User: What surface does my nanobody cover on the copper chaperone PCu(A)C from Neomicrococcus?

Target: MALALSGCSAGSGGTNTQPASNASTSSSSSTSSTAAARLSVKDPWIKAVSSGMTAGFGIISNTTDQPLQVVAASSEVAAEIQLHETTAGSGGTMTMREVDGGFTIPAQGDLVLAPGANHLMFMGVKSALNAGDDITITLTFADGSTFTYTAPVKDFAGANENYEH

Starting nanobody: EVQLLESGGGEVQPGGSLRLSCAASGFTFSEALLSWYRQAPGKQREWVSTIRSGGYGFYAESVKGRFTISRDNAKNTLYLQMSSLRAEDTAVYYCAKRDIRKPVNPNAVDSWGQGTLVTVKP

Predicted starting complex, target first:
Amino acid sequence: MALALSGCSAGSGGTNTQPASNASTSSSSSTSSTAAARLSVKDPWIKAVSSGMTAGFGIISNTTDQPLQVVAASSEVAAEIQLHETTAGSGGTMTMREVDGGFTIPAQGDLVLAPGANHLMFMGVKSALNAGDDITITLTFADGSTFTYTAPVKDFAGANENYEH
Amino acid sequence: EVQLLESGGGEVQPGGSLRLSCAASGFTFSEALLSWYRQAPGKQREWVSTIRSGGYGFYAESVKGRFTISRDNAKNTLYLQMSSLRAEDTAVYYCAKRDIRKPVNPNAVDSWGQGTLVTVKP
Repeated sequence: MALALSGCSAGSGGTNTQPASNASTSSSSSTSSTAAARLSVKDPWIKAVSSGMTAGFGIISNTTDQPLQVVAASSEVAAEIQLHETTAGSGGTMTMREVDGGFTIPAQGDLVLAPGANHLMFMGVKSALNAGDDITITLTFADGSTFTYTAPVKDFAGANENYEH
Repeated sequence: EVQLLESGGGEVQPGGSLRLSCAASGFTFSEALLSWYRQAPGKQREWVSTIRSGGYGFYAESVKGRFTISRDNAKNTLYLQMSSLRAEDTAVYYCAKRDIRKPVNPNAVDSWGQGTLVTVKP
């Protein structure tokens, strides 16, 4: 991708010489090849499930000066991934809800996805996710960039009790 | 097939306002991640704004506070309300459906509209 006269889209008006549907354009903001490419993941994992719903976890670290706004997550193994938080409810109970504004990965900081905290909720899992499987997850950011990583599926029965939910 | 058709562009004085529309078909509009991009003469296409399926909007720093993205799921239409327009906002504006199902291809746009020209007179 060049930043010259070529845009990101397929050819309308001569302004779209670069493929936009499959290419990120870069202007003043980061693209798929800049800030998002400098992210790393620590201890990613997905809870094993036969079908239906499960959760994904990990720590996404950002060592750049630019925060990133996660607006979507996806994987081939699920019909949808929702961005969930766990919050204190009435009477001190903990509740989970989808986060309207998505997640922020702070500049020079971490996004922590953990049981009892923010997490990725996999919906519509049709085939079993078995311990030892590797699942590809893509995070999509507001500015058009993406970050892709692999997370192992872990067996719930053999895992730390703190993650049994 | 995915179709996106922008409208509402035109000429406006500095400080003026315009509302862009993007009529959409060929996909489940209410579930889609949608964006506006723009391309000024001699420049690369740049991201302007993104709206999540639930209606939460995000903005490039250069337009924050002046532009508002919205969606009408009943009409399958995406909007960009632009106010306090400046000469540097002159560009062809594009509606885009973001591709979130192709993780190995980092281009996050599945489909583009044809564009609508916004000209802010000096």

Model: It covers a patch of strands and adjoining loops, with small hydrophobic side chains, acidic residues and exposed backbone. The structures and binding changes here are all computed, not measured. Numbering runs sequentially along each chain, without an antibody scheme.

The binder's CDR2 sits over target Val71, Asp100 and Ala142. Leu33 in CDR1 also rests on Val71, framework Trp47 meets target Ala142 and Asp143, and CDR3 reaches target Ala72 and Phe141. This nanobody is the first working design.

User: What is your verdict on Thr50 to Arg with Tyr56 to Phe: a help, a hindrance, or neither?

Model: A large predicted hindrance. In CDR2, Thr50 sits against target Ala142 and hydrogen-bonds to its backbone, while Tyr56 lies on target Asp100 and Gly101. The variant cannot be placed reliably. Arginine may be too bulky for threonine's spot, but this step does not separate the substitutions.

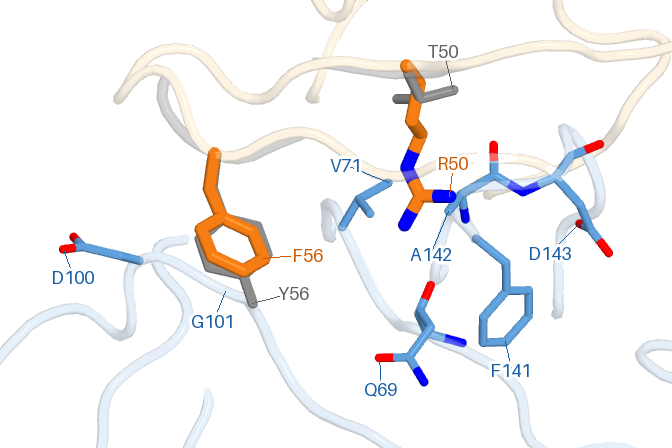
Thr50 to Arg and Tyr56 to Phe on the earlier pose, with old side chains gray, new ones orange, and target residues including Asp100 and Ala142 blue. The close-ups each come from a single predicted structure, whose polar contacts are dashed; the text goes by what most predictions agree on, which may be fewer bonds.

User: Evaluate the effect of Arg52 to Asn on affinity.

Model: Predicted affinity decreases sharply. Arg52 in CDR2 hydrogen-bonds to the backbone of target Val71, Val99 and Asp100, and presses against Val71 and Asp100. Asparagine is probably too short to span these, and no dependable pose emerges.

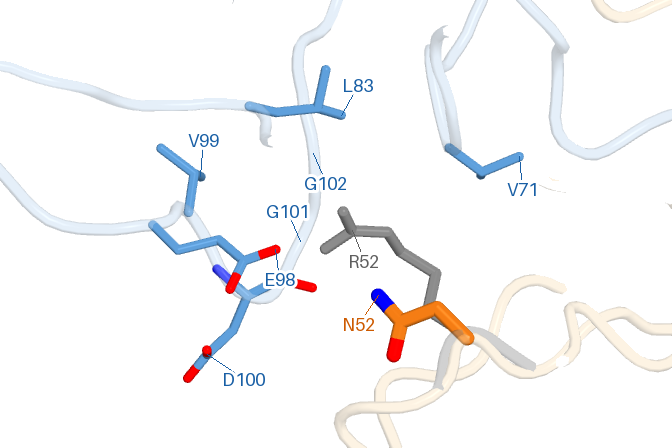
Arg52 to Asn on the earlier pose, near target Val71, Val99 and Asp100.

User: What does Arg52 to Tyr do to affinity?

Model: It lowers predicted affinity greatly, leaving the binder's placement uncertain. Tyrosine is large, but its single hydroxyl presumably cannot replace arginine's several hydrogen-bond donors and positive charge.

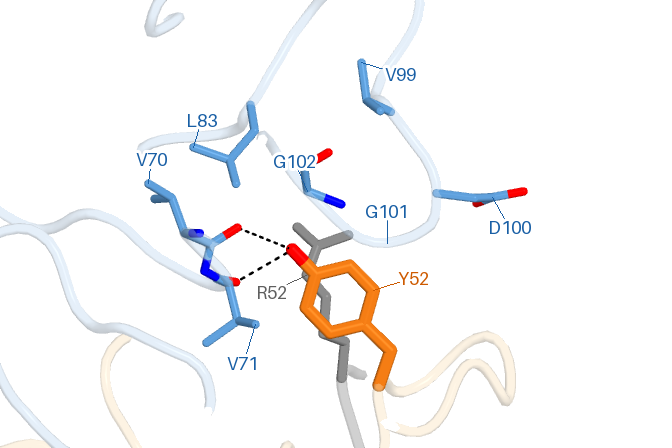
Arg52 to Tyr beside target Val71, Val99 and Asp100.

User: Do Ile100 to Leu and Asn105 to Leu help, hinder, or neither?

Model: They hinder predicted binding. Both lie in CDR3, where Ile100 rests on target Ala72. The variant docks differently, with binder Leu100 against target Asp100, while position 105 has no stable contact before or after. Isoleucine's branching may fit the original site better, though either substitution could be responsible.

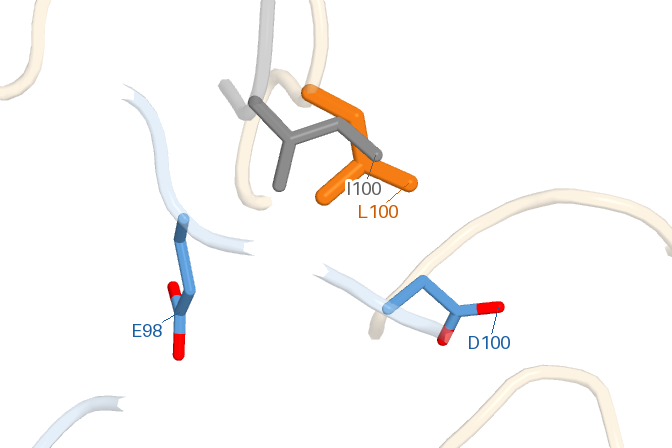
Ile100 to Leu near target Glu98 and Asp100, with the old binder laid onto the new pose.

User: Assess Arg98 to Trp with Val109 to Tyr.

Model: Computed affinity decreases steeply. In CDR3, Arg98 hydrogen-bonds to the backbone of target Phe141, and Val109 makes no lasting contact. The variant has no trustworthy pose. Two bulky rings might crowd the loop, but their separate effects are unknown.

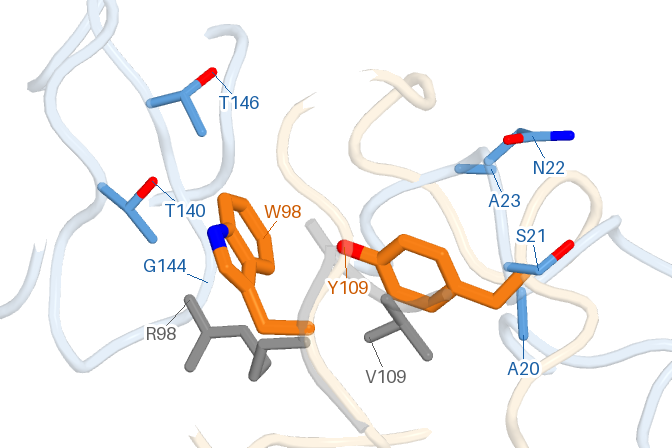
Arg98 to Trp and Val109 to Tyr on the earlier pose, near target Thr140, Gly144 and Thr146.

User: What happens with Arg52 to Asp and Phe58 to Ile?

Model: Modelled affinity falls a long way. Phe58 in CDR2 covers target Gln69, Val71 and Ala142, and the variant finds no convincing fit. Plausibly, isoleucine covers less than the ring, while aspartate cannot donate arginine's hydrogen bonds and brings negative charge toward target Asp100.

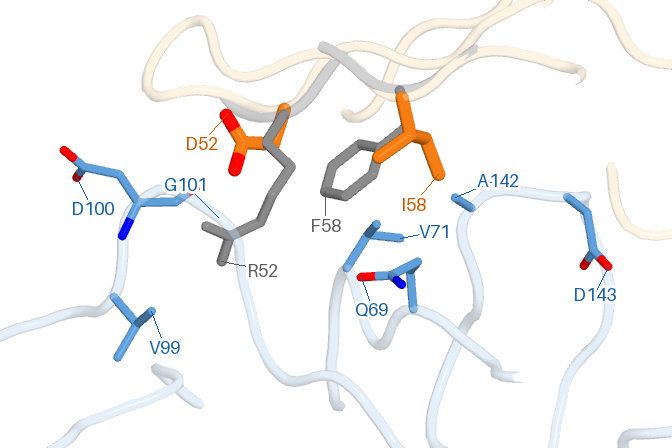
Arg52 to Asp and Phe58 to Ile on the earlier pose, near target Val71, Asp100 and Ala142.

User: Your verdict on Arg52 to Asn with Pro106 to Glu?

Model: A major hindrance in the prediction, with no reliable pose. Pro106 in CDR3 only grazes target Gly144 and Thr146. Arg52 to Asn causes a large drop alone, and the glutamate does not rescue it.

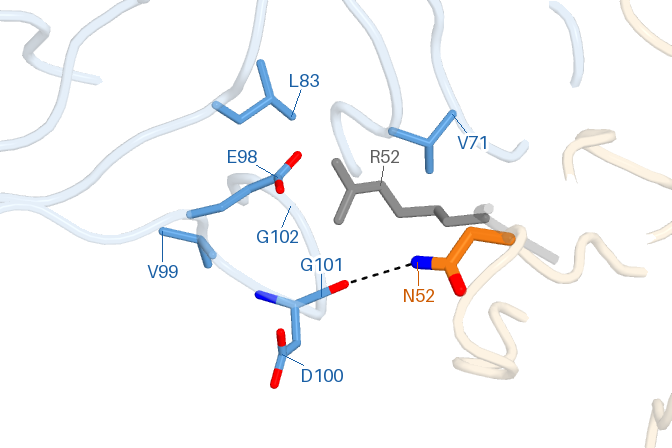
Arg52 to Asn beside target Val71, Glu98 and Asp100.

User: Evaluate Phe58 to Arg.

Model: Expected affinity decreases greatly. The binder gives up the ring lying across target Gln69, Val71 and Ala142, and arginine's contacts cannot be assigned with confidence. A flexible, charged side chain probably suits this largely nonpolar spot poorly.

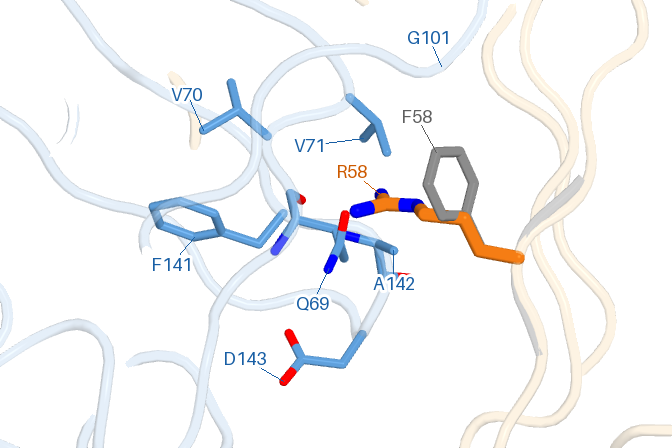
Phe58 to Arg on the earlier pose, near target Gln69, Val71 and Ala142.

User: What do Ile100 to Leu and Pro103 to Asn do?

Model: They lower predicted affinity. The pose shifts, and binder Leu100 merely brushes target Ala72 and Ser74, while Asn103 loses proline's light touch on target Thr138. Binder Arg52 gains a salt bridge to target Glu98, but the looser CDR3 fit seems to outweigh it.

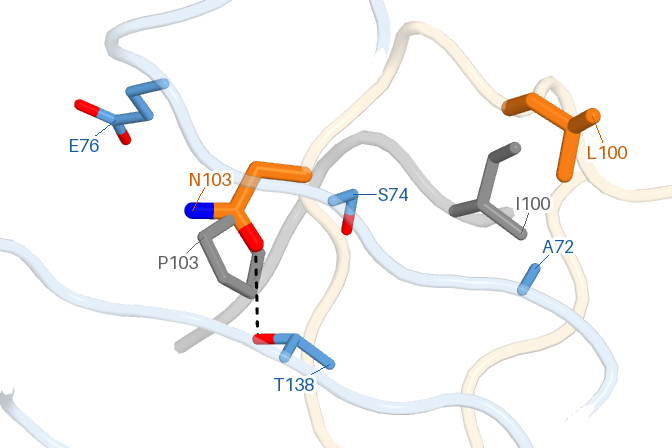
Ile100 to Leu and Pro103 to Asn near target Ala72, Ser74 and Thr138, with the old binder laid onto the new pose.

User: Is Arg52 to Val with Ile100 to Val a help, a hindrance, or neither?

Model: A predicted hindrance. In a different pose, binder Val52 still meets target Val71 and binder Val100 keeps target Ala72, but arginine's hydrogen bonds are gone. That likely explains the drop, though not why it is milder than with the earlier Arg52 replacements.

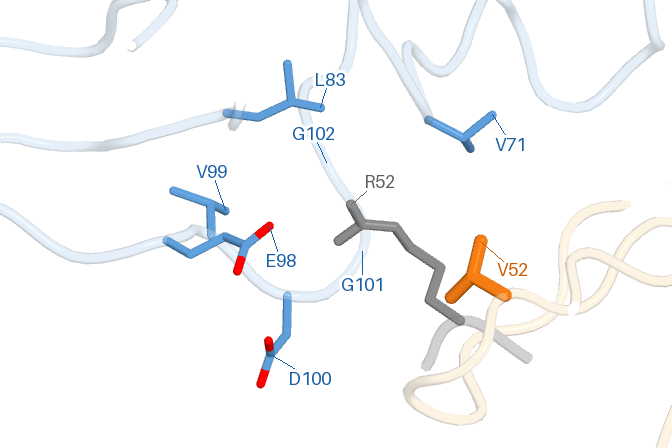
Arg52 to Val beside target Val71, Val99 and Asp100.

User: Assess Asn105 to Phe with Asn107 to Gln.

Model: Modelled affinity decreases, so the starting nanobody remains the working design. Neither CDR3 asparagine holds a steady contact. After a shift in pose, Phe105 has none either, and Gln107 just skims target Thr146. These contacts do not explain the loss.

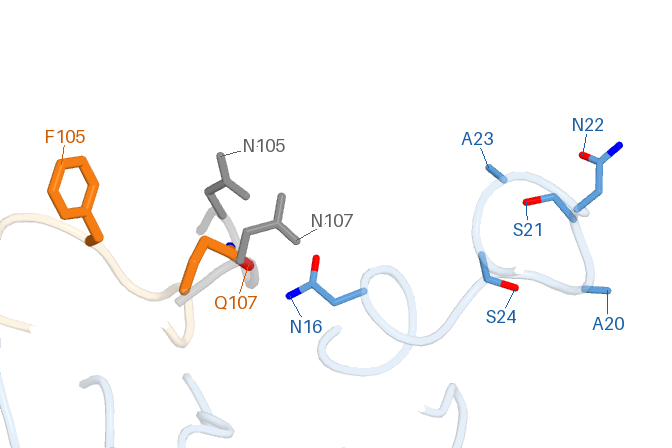
Asn105 to Phe and Asn107 to Gln, with target Asn16 and Ala20 through Ser24.

User: What do Ser53 to Lys and Tyr56 to Ser do to affinity?

Model: They raise predicted affinity, and both enter the working design. In CDR2, Ser53 has no stable contact, whereas Lys53, in a shifted pose, forms salt bridges with target Glu80 and Glu98. Binder Ser56 gives up tyrosine's contact with target Gly101 but stays against Asp100, now hydrogen-bonding to its backbone and side chain. A long cation and a small hydroxyl both appear to suit this acidic edge, though neither can be credited alone.

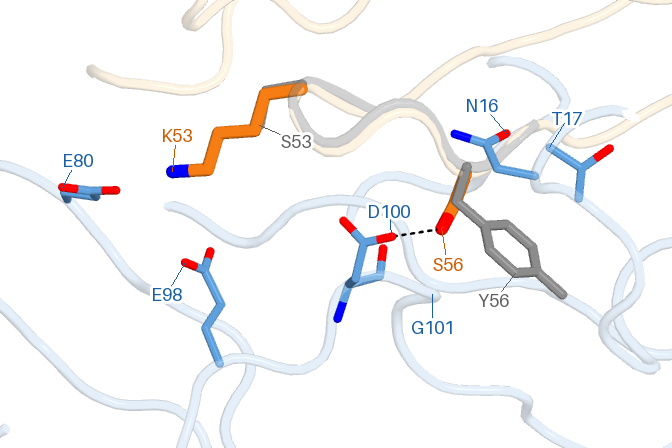
Ser53 to Lys and Tyr56 to Ser near target Glu80, Glu98 and Asp100, with the old binder laid onto the new pose.

User: On that working design, does Arg52 to Ile help, hinder, or neither?

Model: It hinders predicted binding severely. Arginine's backbone hydrogen bonds and its salt bridge to target Glu98 vanish, and isoleucine settles against target Gln69 and Gly101. As the binder shifts, Lys53 loses both salt bridges and Ser56 its bond to the backbone of target Asp100. This suggests that Arg52 also holds its neighbours in position.

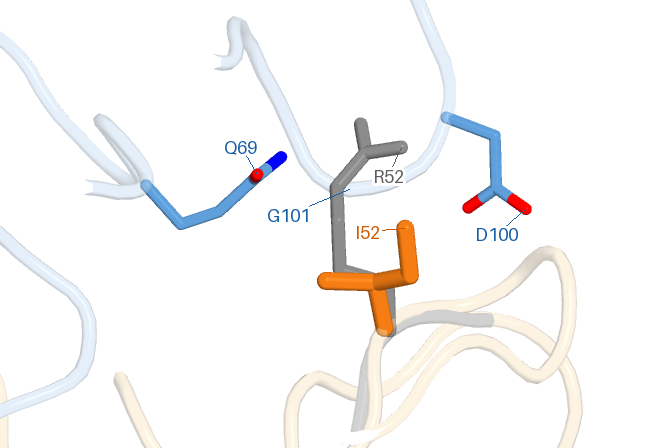
Arg52 to Ile near target Gln69, Asp100 and Gly101, with the old binder laid onto the new pose.

User: Evaluate Arg98 to Leu.

Model: Computed affinity increases, and Leu98 joins the working design. Binder Arg98 hydrogen-bonds to the backbone of target Phe141 and Ala142, while leucine only brushes target Thr140 and Gly144. However, the pose shifts: framework Tyr37 gains a hydrogen bond to the backbone of target Asp143, and binder Ala108 bonds backbone to backbone with target Gly144. The benefit is probably indirect, with a smaller side chain letting this target loop settle closer. That would also fit the drop in the step containing bulky Trp98.

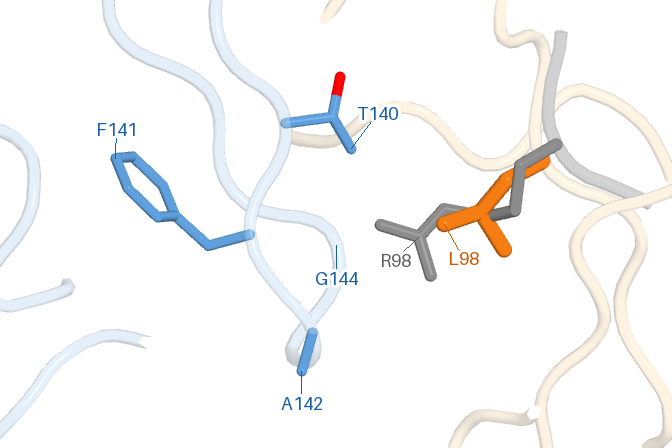
Arg98 to Leu beside target Thr140, Phe141, Ala142 and Gly144.

User: What do Arg52 to Asn and Asn107 to Gly do?

Model: They lower predicted affinity sharply, and neither is kept. Binder Asn52 retains only a hydrogen bond to the backbone of target Asp100, losing arginine's other contacts, including salt bridges to target Glu98 and Asp100. The pose shifts, and the backbones of binder Gly54 and Ser56 lose their bonds to that aspartate. Binder Asn107 rests on target Gly144, whereas glycine only skims Gly144 through Thr146. The earlier Arg52 to Asn step suggests that position 52 accounts for much of the loss.

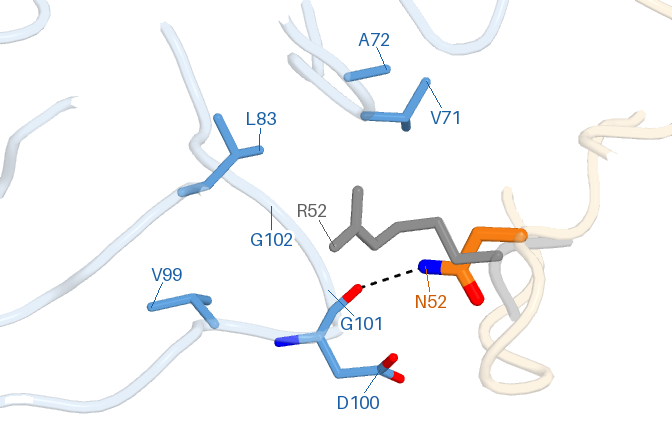
Arg52 to Asn beside target Val71, Val99 and Asp100.

User: Which design is best overall, and what does this target want from a binder?

Model: The best carries Ser53 to Lys, Tyr56 to Ser and Arg98 to Leu. It is predicted to bind far better than the start, with a confidently modelled interface.

Its sequence: EVQLLESGGGEVQPGGSLRLSCAASGFTFSEALLSWYRQAPGKQREWVSTIRKGGSGFYAESVKGRFTISRDNAKNTLYLQMSSLRAEDTAVYYCAKLDIRKPVNPNAVDSWGQGTLVTVKP

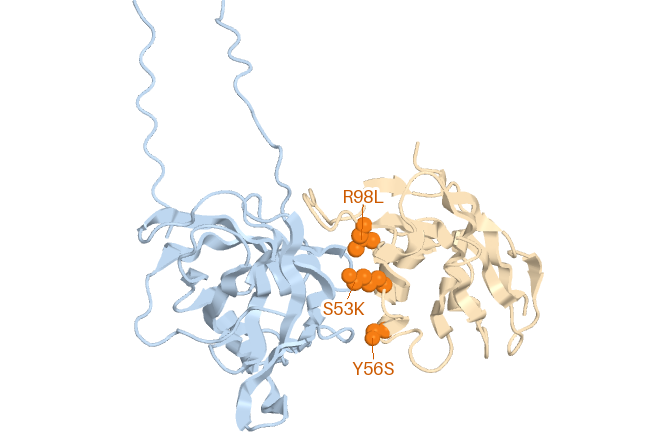
The final complex, with the target pale blue, the binder pale orange, and binder Lys53, Ser56 and Leu98 as orange spheres.

Above all, the predictions favor arginine at binder position 52, reaching the backbone of target Val71, Val99 and Asp100 and pairing with nearby acids. Beside it, they favor Lys53 and Ser56 together, offering positive charge and hydrogen bonds to the acidic edge.

Around target Val71 and Ala142, the favored binder keeps aromatic Phe58, compact Thr50, and Leu33 and Trp47, although those last two are never varied. In CDR3, it keeps Ile100 on target Ala72 and uses a moderate-sized hydrophobic residue at 98, with binder Tyr37 and Ala108 bonding to the target backbone.

The predictions argue against replacing Arg52 or putting arginine at 58. Arginine at 50, tryptophan at 98 and leucine at 100 also look unfavorable, though each appears only alongside another substitution.